Reading a Helical Binder Residue by Residue: A Minibinder Against a DinB-like Domain Protein

The target is a DinB-like domain-containing protein from unclassified Acidobacteriota, and the binder is a 78-residue minibinder. Every structure, gain, loss and neutral result described here is a computational estimate, not a measurement.

Target sequence: MAETAQQYIARITGMVGDRDPWTVLAESPDRLRSLVGSATPAELSWTTSPARWSIGQIAAHLADAEIVGAWRIRSVLARDRVTLQAYDQNVWASAFRYEQVDAAESVAVFEALRRATLRLLRTADPARLAHVGQHDERGQESIAHIVRMCAGHDLNHLTQIERLLNEARQLQV

Starting design: GSSEEERILRRIWKAQKKRLRELEEEIKELDISDQERASLLDQVETLQMILKYQPDNPKALAFVARKIAEIAAVVAAN

In silico complex, binder last:
């Protein structure tokens, strides 16, 4: 049974809880770099089934999701009530063969885009920070909401990577 | 700016933070639709974000002041 947009929003924002989403966004790149950097090639490619992404595939997803998030934040800053496109992460993972993507490259993309986006948000005109976008699947989205969703998305996938790494190490892959 | 200017801006900032927390609590208790409540709370969160990350920007403080007055008027009308 597929998760609705509302269920997804509740789950992802629930990952943030009472944390400051901006602190999560700022700290996520170092956490990702540490987890990926500590993993062997066997650990990076390990998974329990074809339906479950490996650490390398999750890292590739985080880089591509960051491209989308960086685009959405810039689009909303530039124009109030801009239309925000949905994308299909499973189609991207297959089409771009995430199992073949270099995890270190994924980390570098994620880090660079996150750093540039946070600098933009910190220096943006206040009136632009108050803009709202219109998302096809999730409805109206403010910058504050997009930031909170990005933070939860980071935490969700970083937790997923930690679990995979622990499992792979317990199995001595 | 001067240390007096900095003290004035910090007082304004503190007052706006307090006012936004008060508005947040008032909005949670308003007899309005869930959609209207979520929209107002999202606007409050946006202003709280602006204050947190641009605390020394007089243009940000002026913008937040205007938006607080707008939200307060909506709250008072309900």
């Amino acid at each position: 049974m597929a998760e609705t947009a509302q269920q997804y929003i509740a789950r992802i924002t629930g990952m943030v809880g009472d944390r400051d989403p901006w602190t999560v966004l700022a700290e996520s790149p170092d956490r990702l770099r540490s987890l990926v950097g500590s993993a062997t090639p066997a650990e990076l490619s390990w998974t329990t089934s074809p339906a479950r992404w490996s650490i390398g595939q999750i890292a590739a997803h985080l880089a591509d999701a960051e491209i989308v998030g960086a685009w959405r934040i810039r689009s909303v800053l530039a124009r109030d009530r801009v239309t925000l496109q949905a994308y299909d992460q499973n189609v991207w993972a297959s089409a771009f063969r995430y199992e073949q993507v270099d995890a270190a490259e994924s980390v570098a993309v994620f880090e660079a885009l996150r750093r540039a986006t946070l600098r933009l948000l910190r220096t943006a005109d206040p009136a632009r920070l108050a803009h709202v976008g219109q998302h096809d699947e999730r409805g109206q989205e403010s910058i504050a909401h997009i930031v909170r969703m990005c933070a939860g998305h980071d935490l969700n996938h970083l937790t997923q990577i930690e679990r995979l790494l622990n499992e792979a190490r317990q199995l001595q892959v | 700016g001067s240390s007096e200017e900095e003290r004035i801006l910090r007082r304004i900032w503190k007052a706006q933070k307090k006012r936004l927390r008060e508005l947040e609590e008032e909005i949670k208790e308003l007899d309005i639709s869930d959609q209207e409540r979520a929209s107002l709370l999202d606007q409050v969160e946006t202003l709280q974000m602006i204050l947190k990350y641009q605390p020394d920007n007089p243009k940000a403080l002026a913008f937040v002041a205007r938006k607080i007055a707008e939200i307060a008027a909506v709250v008072a009308a309900n």

The starting design meets the target mainly through its helix 2, the loop after it, and the start of helix 3. At the center, binder M49 and I50 lie against a mostly nonpolar patch that includes the target's W22, P126, L129, I143 and A144. Binder Y53 packs on W22 and hydrogen-bonds to the target's D20. Around this core, binder D42 hydrogen-bonds to the target's S142, E45 pairs with R148, and K52 pairs with D20. Binder Q54 hydrogen-bonds to the target's backbone at R122 and A124, while F63 on helix 3 covers P126, A127 and A130. Each trial below starts from the working design, which is replaced only when a change is predicted to improve on it.

Trial 1. The change is M49L, in the middle of helix 2. M49 touches the target's W22, L129, I143 and A144. M49L is likely a setback, by the model's estimate. L49 keeps only its contact with W22. Leucine is as nonpolar as methionine but differently shaped, and here it seems to fill the patch less well.

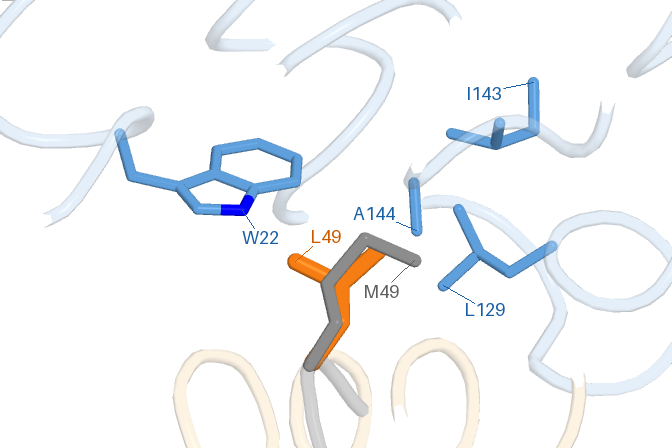
Close-up of M49L, with the old side chain in gray, the new one in orange, and the target's W22, L129, I143 and A144 in blue. In every panel, a dashed line is a polar contact in that particular model; some don't hold up in repeat predictions, and the text doesn't count them.

Trial 2. Two changes on helix 2 come together, E45N and I50F. E45 packs on the target's A144 and forms a salt bridge with R148; I50 packs on P126 and L129. Following E45N and I50F, binding to the target is predicted to be greatly reduced. Neither new residue settles into a reliable position. N45 has no charge to offer R148, and F50 is bulkier than isoleucine, but the pair cannot show which change does the harm.

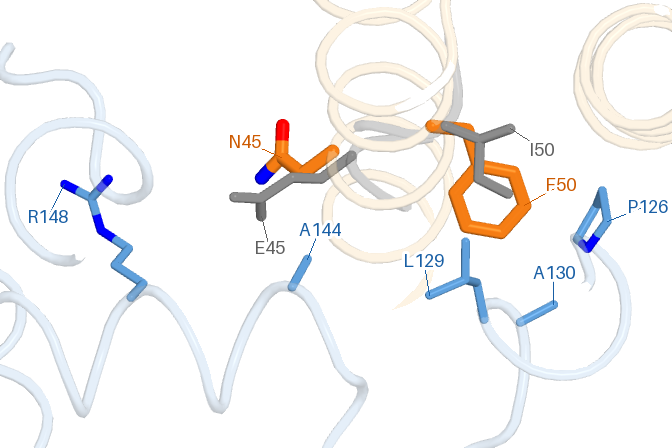
Close-up of E45N and I50F, with the target's P126, L129, A130, A144 and R148.

Trial 3. Here D42G on helix 2 is joined by F63Y on helix 3. D42 hydrogen-bonds to the target's S142, and F63 packs on P126, A127 and A130. The model suggests that D42G with F63Y leaves affinity for the target about where it was, so the working design stands. G42 has no side chain with which to reach S142, while Y63 keeps all three of F63's contacts. An aromatic ring at 63 appears to be what matters for those contacts, though a paired result could hide small opposing effects.

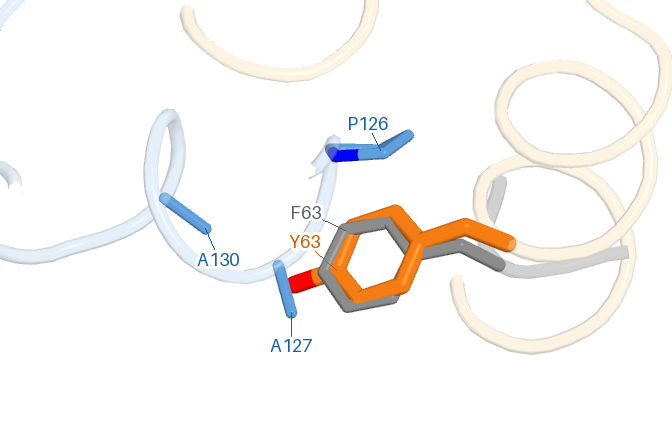
Close-up of F63Y, with the target's P126, A127 and A130.

Trial 4. The change is F63I, at the same helix 3 position, where F63 packs on the target's P126, A127 and A130. Once F63I is made, the binder is predicted to grip the target more loosely than the working design does. I63 reaches only A127, although the binder's K59 now touches P126. Isoleucine is smaller than phenylalanine and has no ring, which probably leaves the surface less covered.

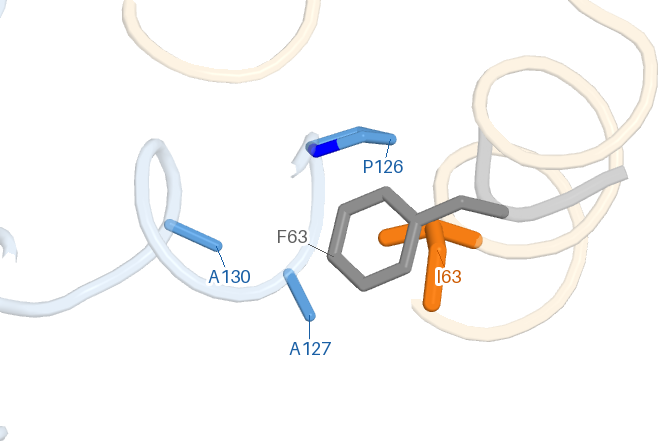
Close-up of F63I, with the target's P126, A127 and A130.

Trial 5. The change is Q54N, in the loop between helices 2 and 3. The side chain of Q54 hydrogen-bonds to the target's backbone at R122 and A124. Given Q54N, the model expects binding that is diminished. N54 finds no dependable position. Asparagine carries the same amide group on a shorter side chain, so reach is the likely problem.

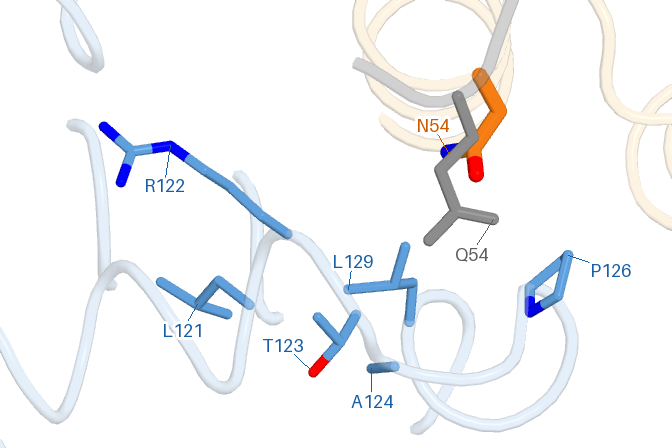
Close-up of Q54N, with the target's L121, R122, T123, A124, P126 and L129.

Trial 6. Two changes are made, N57I in the loop and F63Q on helix 3. N57 makes only marginal contact with the target's P126, whereas F63 packs on P126, A127 and A130. N57I with F63Q is likely a severe setback, according to the prediction. Neither I57 nor Q63 is placed with confidence. Glutamine is polar and lacks a ring, a poor match for this nonpolar surface, but N57I may also contribute.

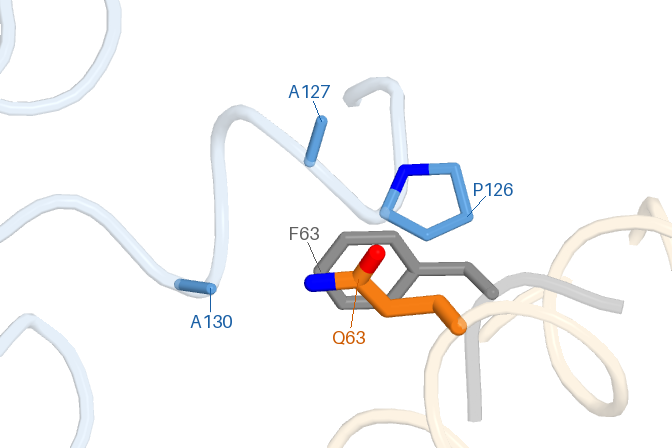
Close-up of F63Q, with the target's P126, A127 and A130.

Trial 7. The change is Q54M, back in the loop, where Q54 hydrogen-bonds to the target's backbone at R122 and A124. Following Q54M, binding to the target is predicted to be essentially unaltered, and Q54 is retained. M54 gives up the hydrogen bonds but packs on the target's A124, P126 and L129. Nonpolar contact seems to make up for the lost polar contact.

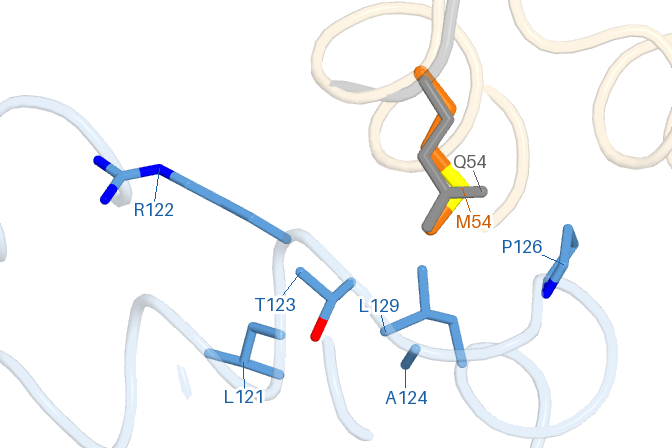
Close-up of Q54M, with the target's L121, R122, T123, A124, P126 and L129.

Trial 8. T46Y on helix 2 is combined with F63L on helix 3. T46 packs on the target's A130, and F63 on P126, A127 and A130. The model suggests that T46Y with F63L leaves affinity for the target far lower than before. Both new side chains lack a confident position. Tyrosine is much larger than threonine and leucine has no ring, so either could be at fault; the trial does not separate them.

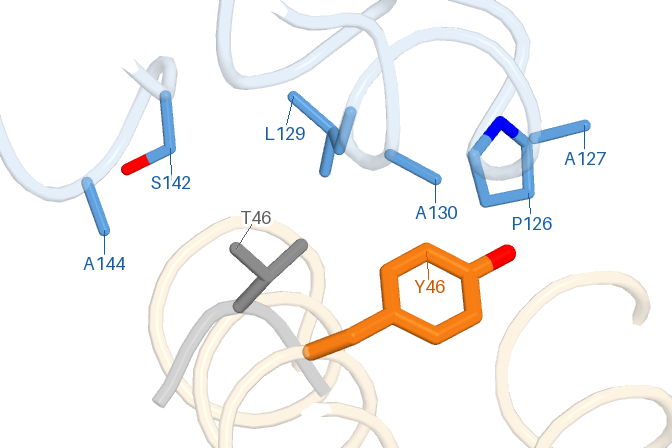
Close-up of T46Y, with the target's P126, A127, L129, A130, S142 and A144.

Trial 9. The change is F63R, again replacing the phenylalanine that packs on the target's P126, A127 and A130. Once F63R is made, the binder is predicted to hold the target less tightly than the working design does. R63 still lies against P126 and A127 but loses A130. Elsewhere, binder I50 loses P126 and binder Y53 loses its hydrogen bond to D20. A charged side chain is probably a poor partner for this nonpolar surface.

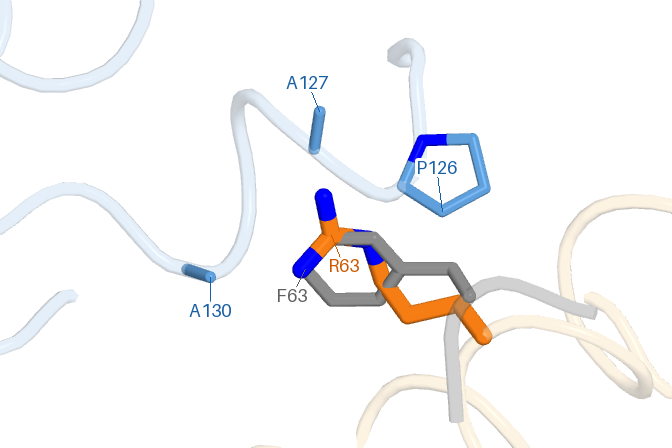
Close-up of F63R, with the target's P126, A127 and A130.

Trial 10. The change is Q54E, at the loop position whose side chain hydrogen-bonds to the target's backbone at R122 and A124. Given Q54E, the model expects binding that is weaker. E54 makes only faint contact with the target's R122, A124, P126 and L129. It is close to glutamine in size but negatively charged, so the loss of the neutral amide is the likely cause.

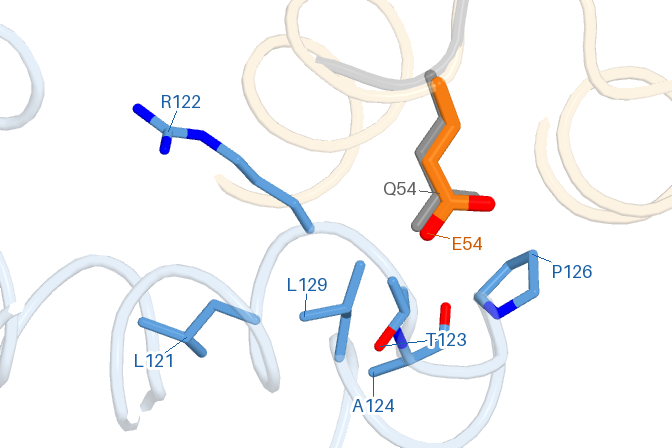
Close-up of Q54E, with the target's L121, R122, T123, A124, P126 and L129.

Trial 11. The change is Q43R, on helix 2, where Q43 has no steady contact with the target. Q43R is likely an improvement, the model predicts, and R43 is carried forward. R43 does not touch the target either. Nearby, binder Y53 gains packing on the target's L121 and Q54 gains a hydrogen bond to that residue's backbone, while M49 loses W22 and Y53 loses its hydrogen bond to D20. These mixed shifts do not clearly explain the gain.

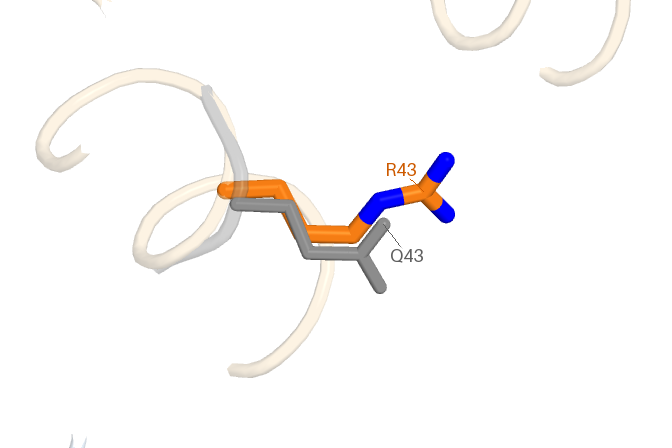
Close-up of Q43R, with no target residue close enough to be drawn.

Trial 12. M49L is tried again, now alongside R43. In this working design M49 packs on the target's L129, I143 and A144. Following M49L, binding to the target is predicted to be reduced. Yet L49 keeps all three contacts and adds W22, so the contacts do not explain the loss.

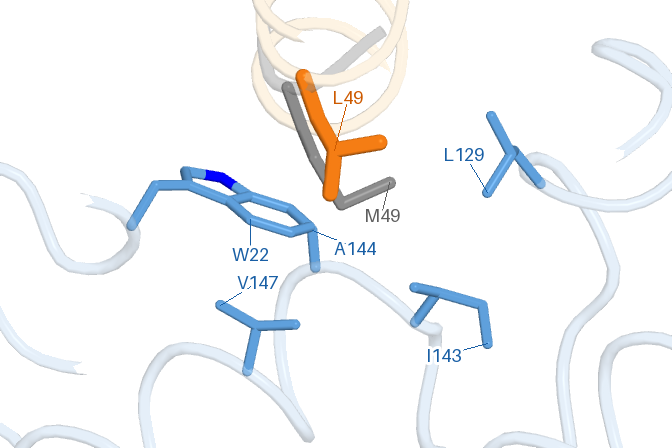
Close-up of M49L beside R43, with the target's W22, L129, I143, A144 and V147.

Trial 13. The change is Y53F, near the end of helix 2. Y53 now packs on the target's W22 and L121. The model suggests that Y53F leaves affinity for the target higher than before, and F53 joins the working design. F53 keeps both contacts and adds V147. Phenylalanine is tyrosine without its hydroxyl, and with the hydrogen bond to D20 already gone, the less polar ring may suit these nonpolar neighbors better.

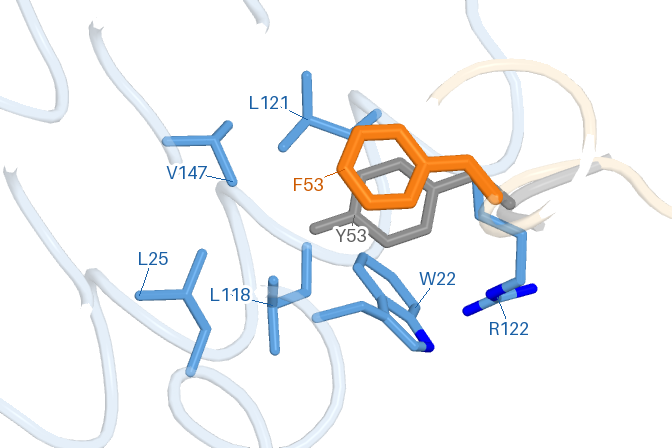
Close-up of Y53F, with the target's W22, L25, L118, L121, R122 and V147.

Trial 14. The change is E70K, on helix 3, where E70 has no steady contact with the target. Once E70K is made, the binder is predicted to grip the target about as tightly as the working design does, and E70 stays. K70 makes no steady contact either, so even a reversal of charge appears to matter little here.

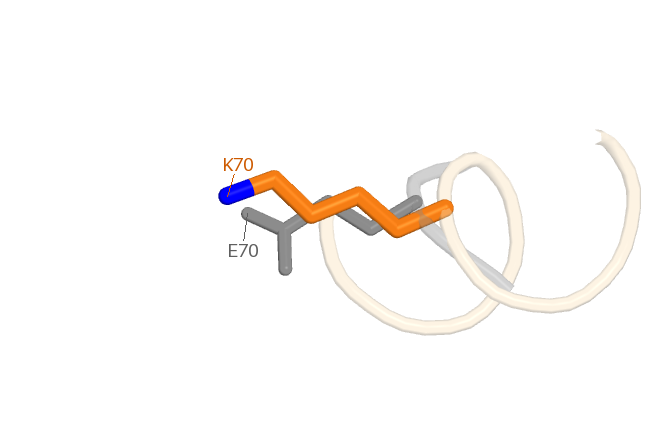
Close-up of E70K, with no target residue close enough to be drawn.

Trial 15. M49L is tested once more, now with both R43 and F53 present. M49 packs on the target's L129, I143 and A144. Given M49L, the model expects binding that is poorer. L49 keeps A144 and gains V147 but loses L129 and I143, although binder F53 picks up L129. The leucine again seems to fit less well than the methionine.

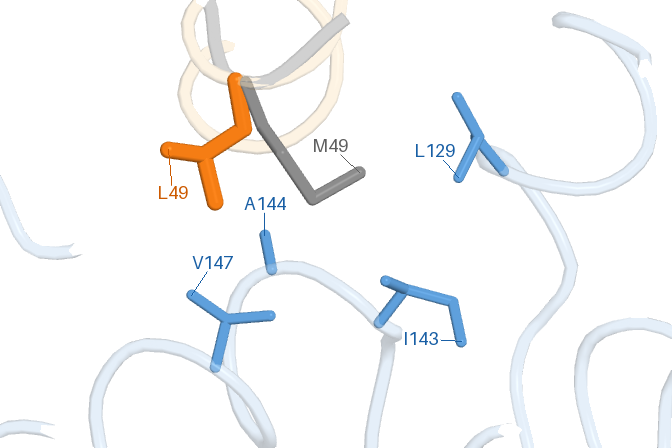
Close-up of M49L beside R43 and F53, with the target's L129, I143, A144 and V147.

Trial 16. M49L is now paired with K52H, also on helix 2. M49 packs on the target's L129, I143 and A144; K52 packs on D20 and forms a salt bridge with it. M49L with K52H is likely an improvement, by the model's reckoning, and both are carried forward. L49 now reaches the target's W22, L129, I143, A144 and V147. H52 gives up D20 but packs on W22 and hydrogen-bonds to it. Binder E45 and Q48 also gain W22, and K59 gains a salt bridge with D125. Since M49L alone falls short on this same background, the gain depends on K52H being present; K52H alone is untested. Histidine's aromatic ring plausibly suits the tryptophan.

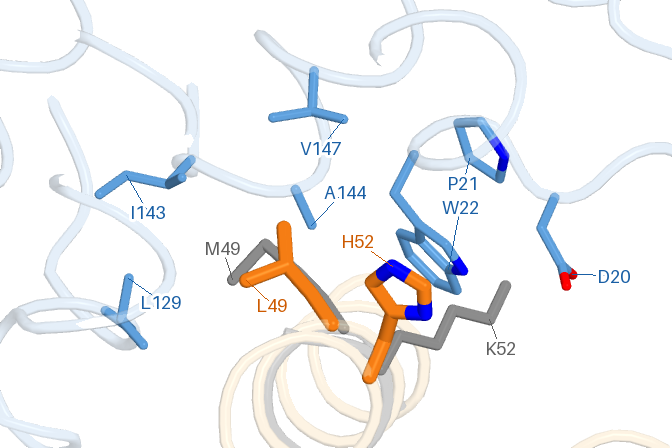
Close-up of M49L and K52H, with the target's D20, P21, W22, L129, I143, A144 and V147.

Trial 17. The change is F53W. In the new working design F53 packs on the target's W22, L118, L121 and R122. Following F53W, binding to the target is predicted to be sharply reduced. W53 keeps W22 and L121 and gains L129, I143 and V147, but loses L118 and R122. Binder E45, Q48 and L49 all lose W22. Tryptophan is larger than phenylalanine and probably crowds its neighbors out.

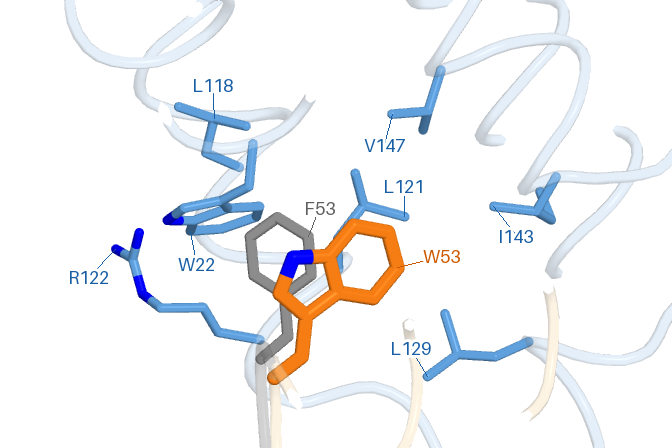
Close-up of F53W, with the target's W22, L118, L121, R122, L129, I143 and V147.

Trial 18. The change is E4P, on helix 1, where E4 has no steady contact with the target. The model suggests that E4P leaves affinity for the target where it was, and E4 is kept. P4 makes no steady contact either, consistent with a position that lies outside the interface.

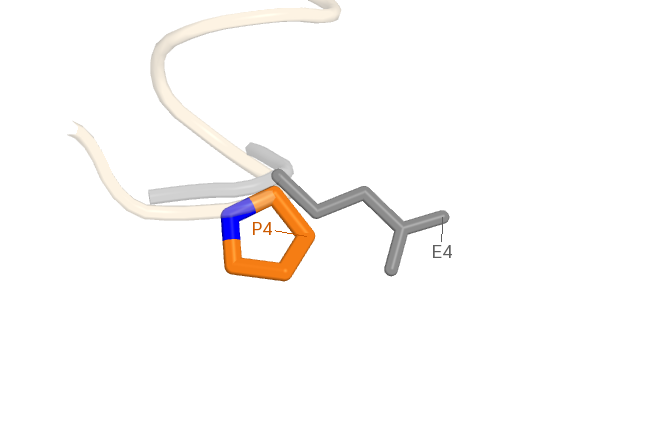
Close-up of E4P, with no target residue close enough to be drawn.

The best design overall is the one from trial 16, which carries Q43R, M49L, K52H and Y53F and is predicted to bind far better than the starting design.

Final design: GSSEEERILRRIWKAQKKRLRELEEEIKELDISDQERASLLDRVETLQLILHFQPDNPKALAFVARKIAEIAAVVAAN

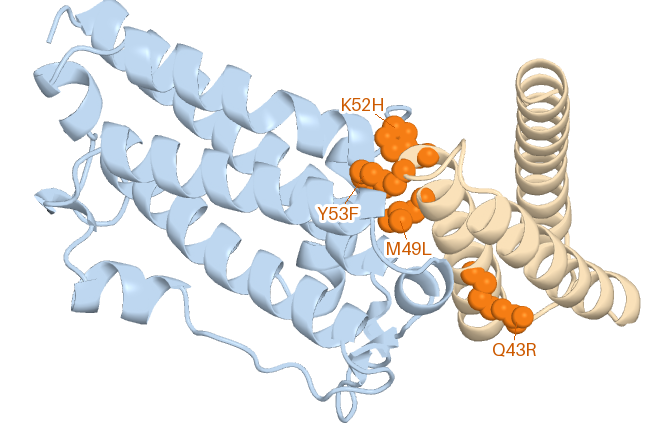
The whole final complex, with the target in pale blue, the binder in pale orange, and the side chains that differ from the start as orange spheres.

What this target wants, as far as the predictions show, is a nonpolar helix face with well-chosen polar contacts at its edges. Position 53 favors phenylalanine: tyrosine does less well, and tryptophan seems too large. Position 63 favors an aromatic ring over the target's P126, A127 and A130. Tyrosine appears tolerated there, isoleucine and arginine lose ground, and glutamine and leucine fail in pairs that leave the blame shared.

Position 49 needs a nonpolar side chain chosen together with position 52. Methionine is favored beside K52, and leucine only beside H52, where the target's W22 becomes a shared contact. Position 54 favors glutamine, whose side chain reaches the target's backbone, or methionine, which packs instead; the shorter asparagine and the charged glutamate are best avoided.

Some advice must stay tentative. E45 and I50, like T46, are safest left alone, since their replacements were tried only in damaging pairs. D42's hydrogen bond to the target's S142 may be dispensable, but it was removed only alongside F63Y. Position 43 favors arginine for reasons the contacts do not reveal, a reminder that a residue outside the interface can still matter, even though the changes at 4 and 70 made little difference.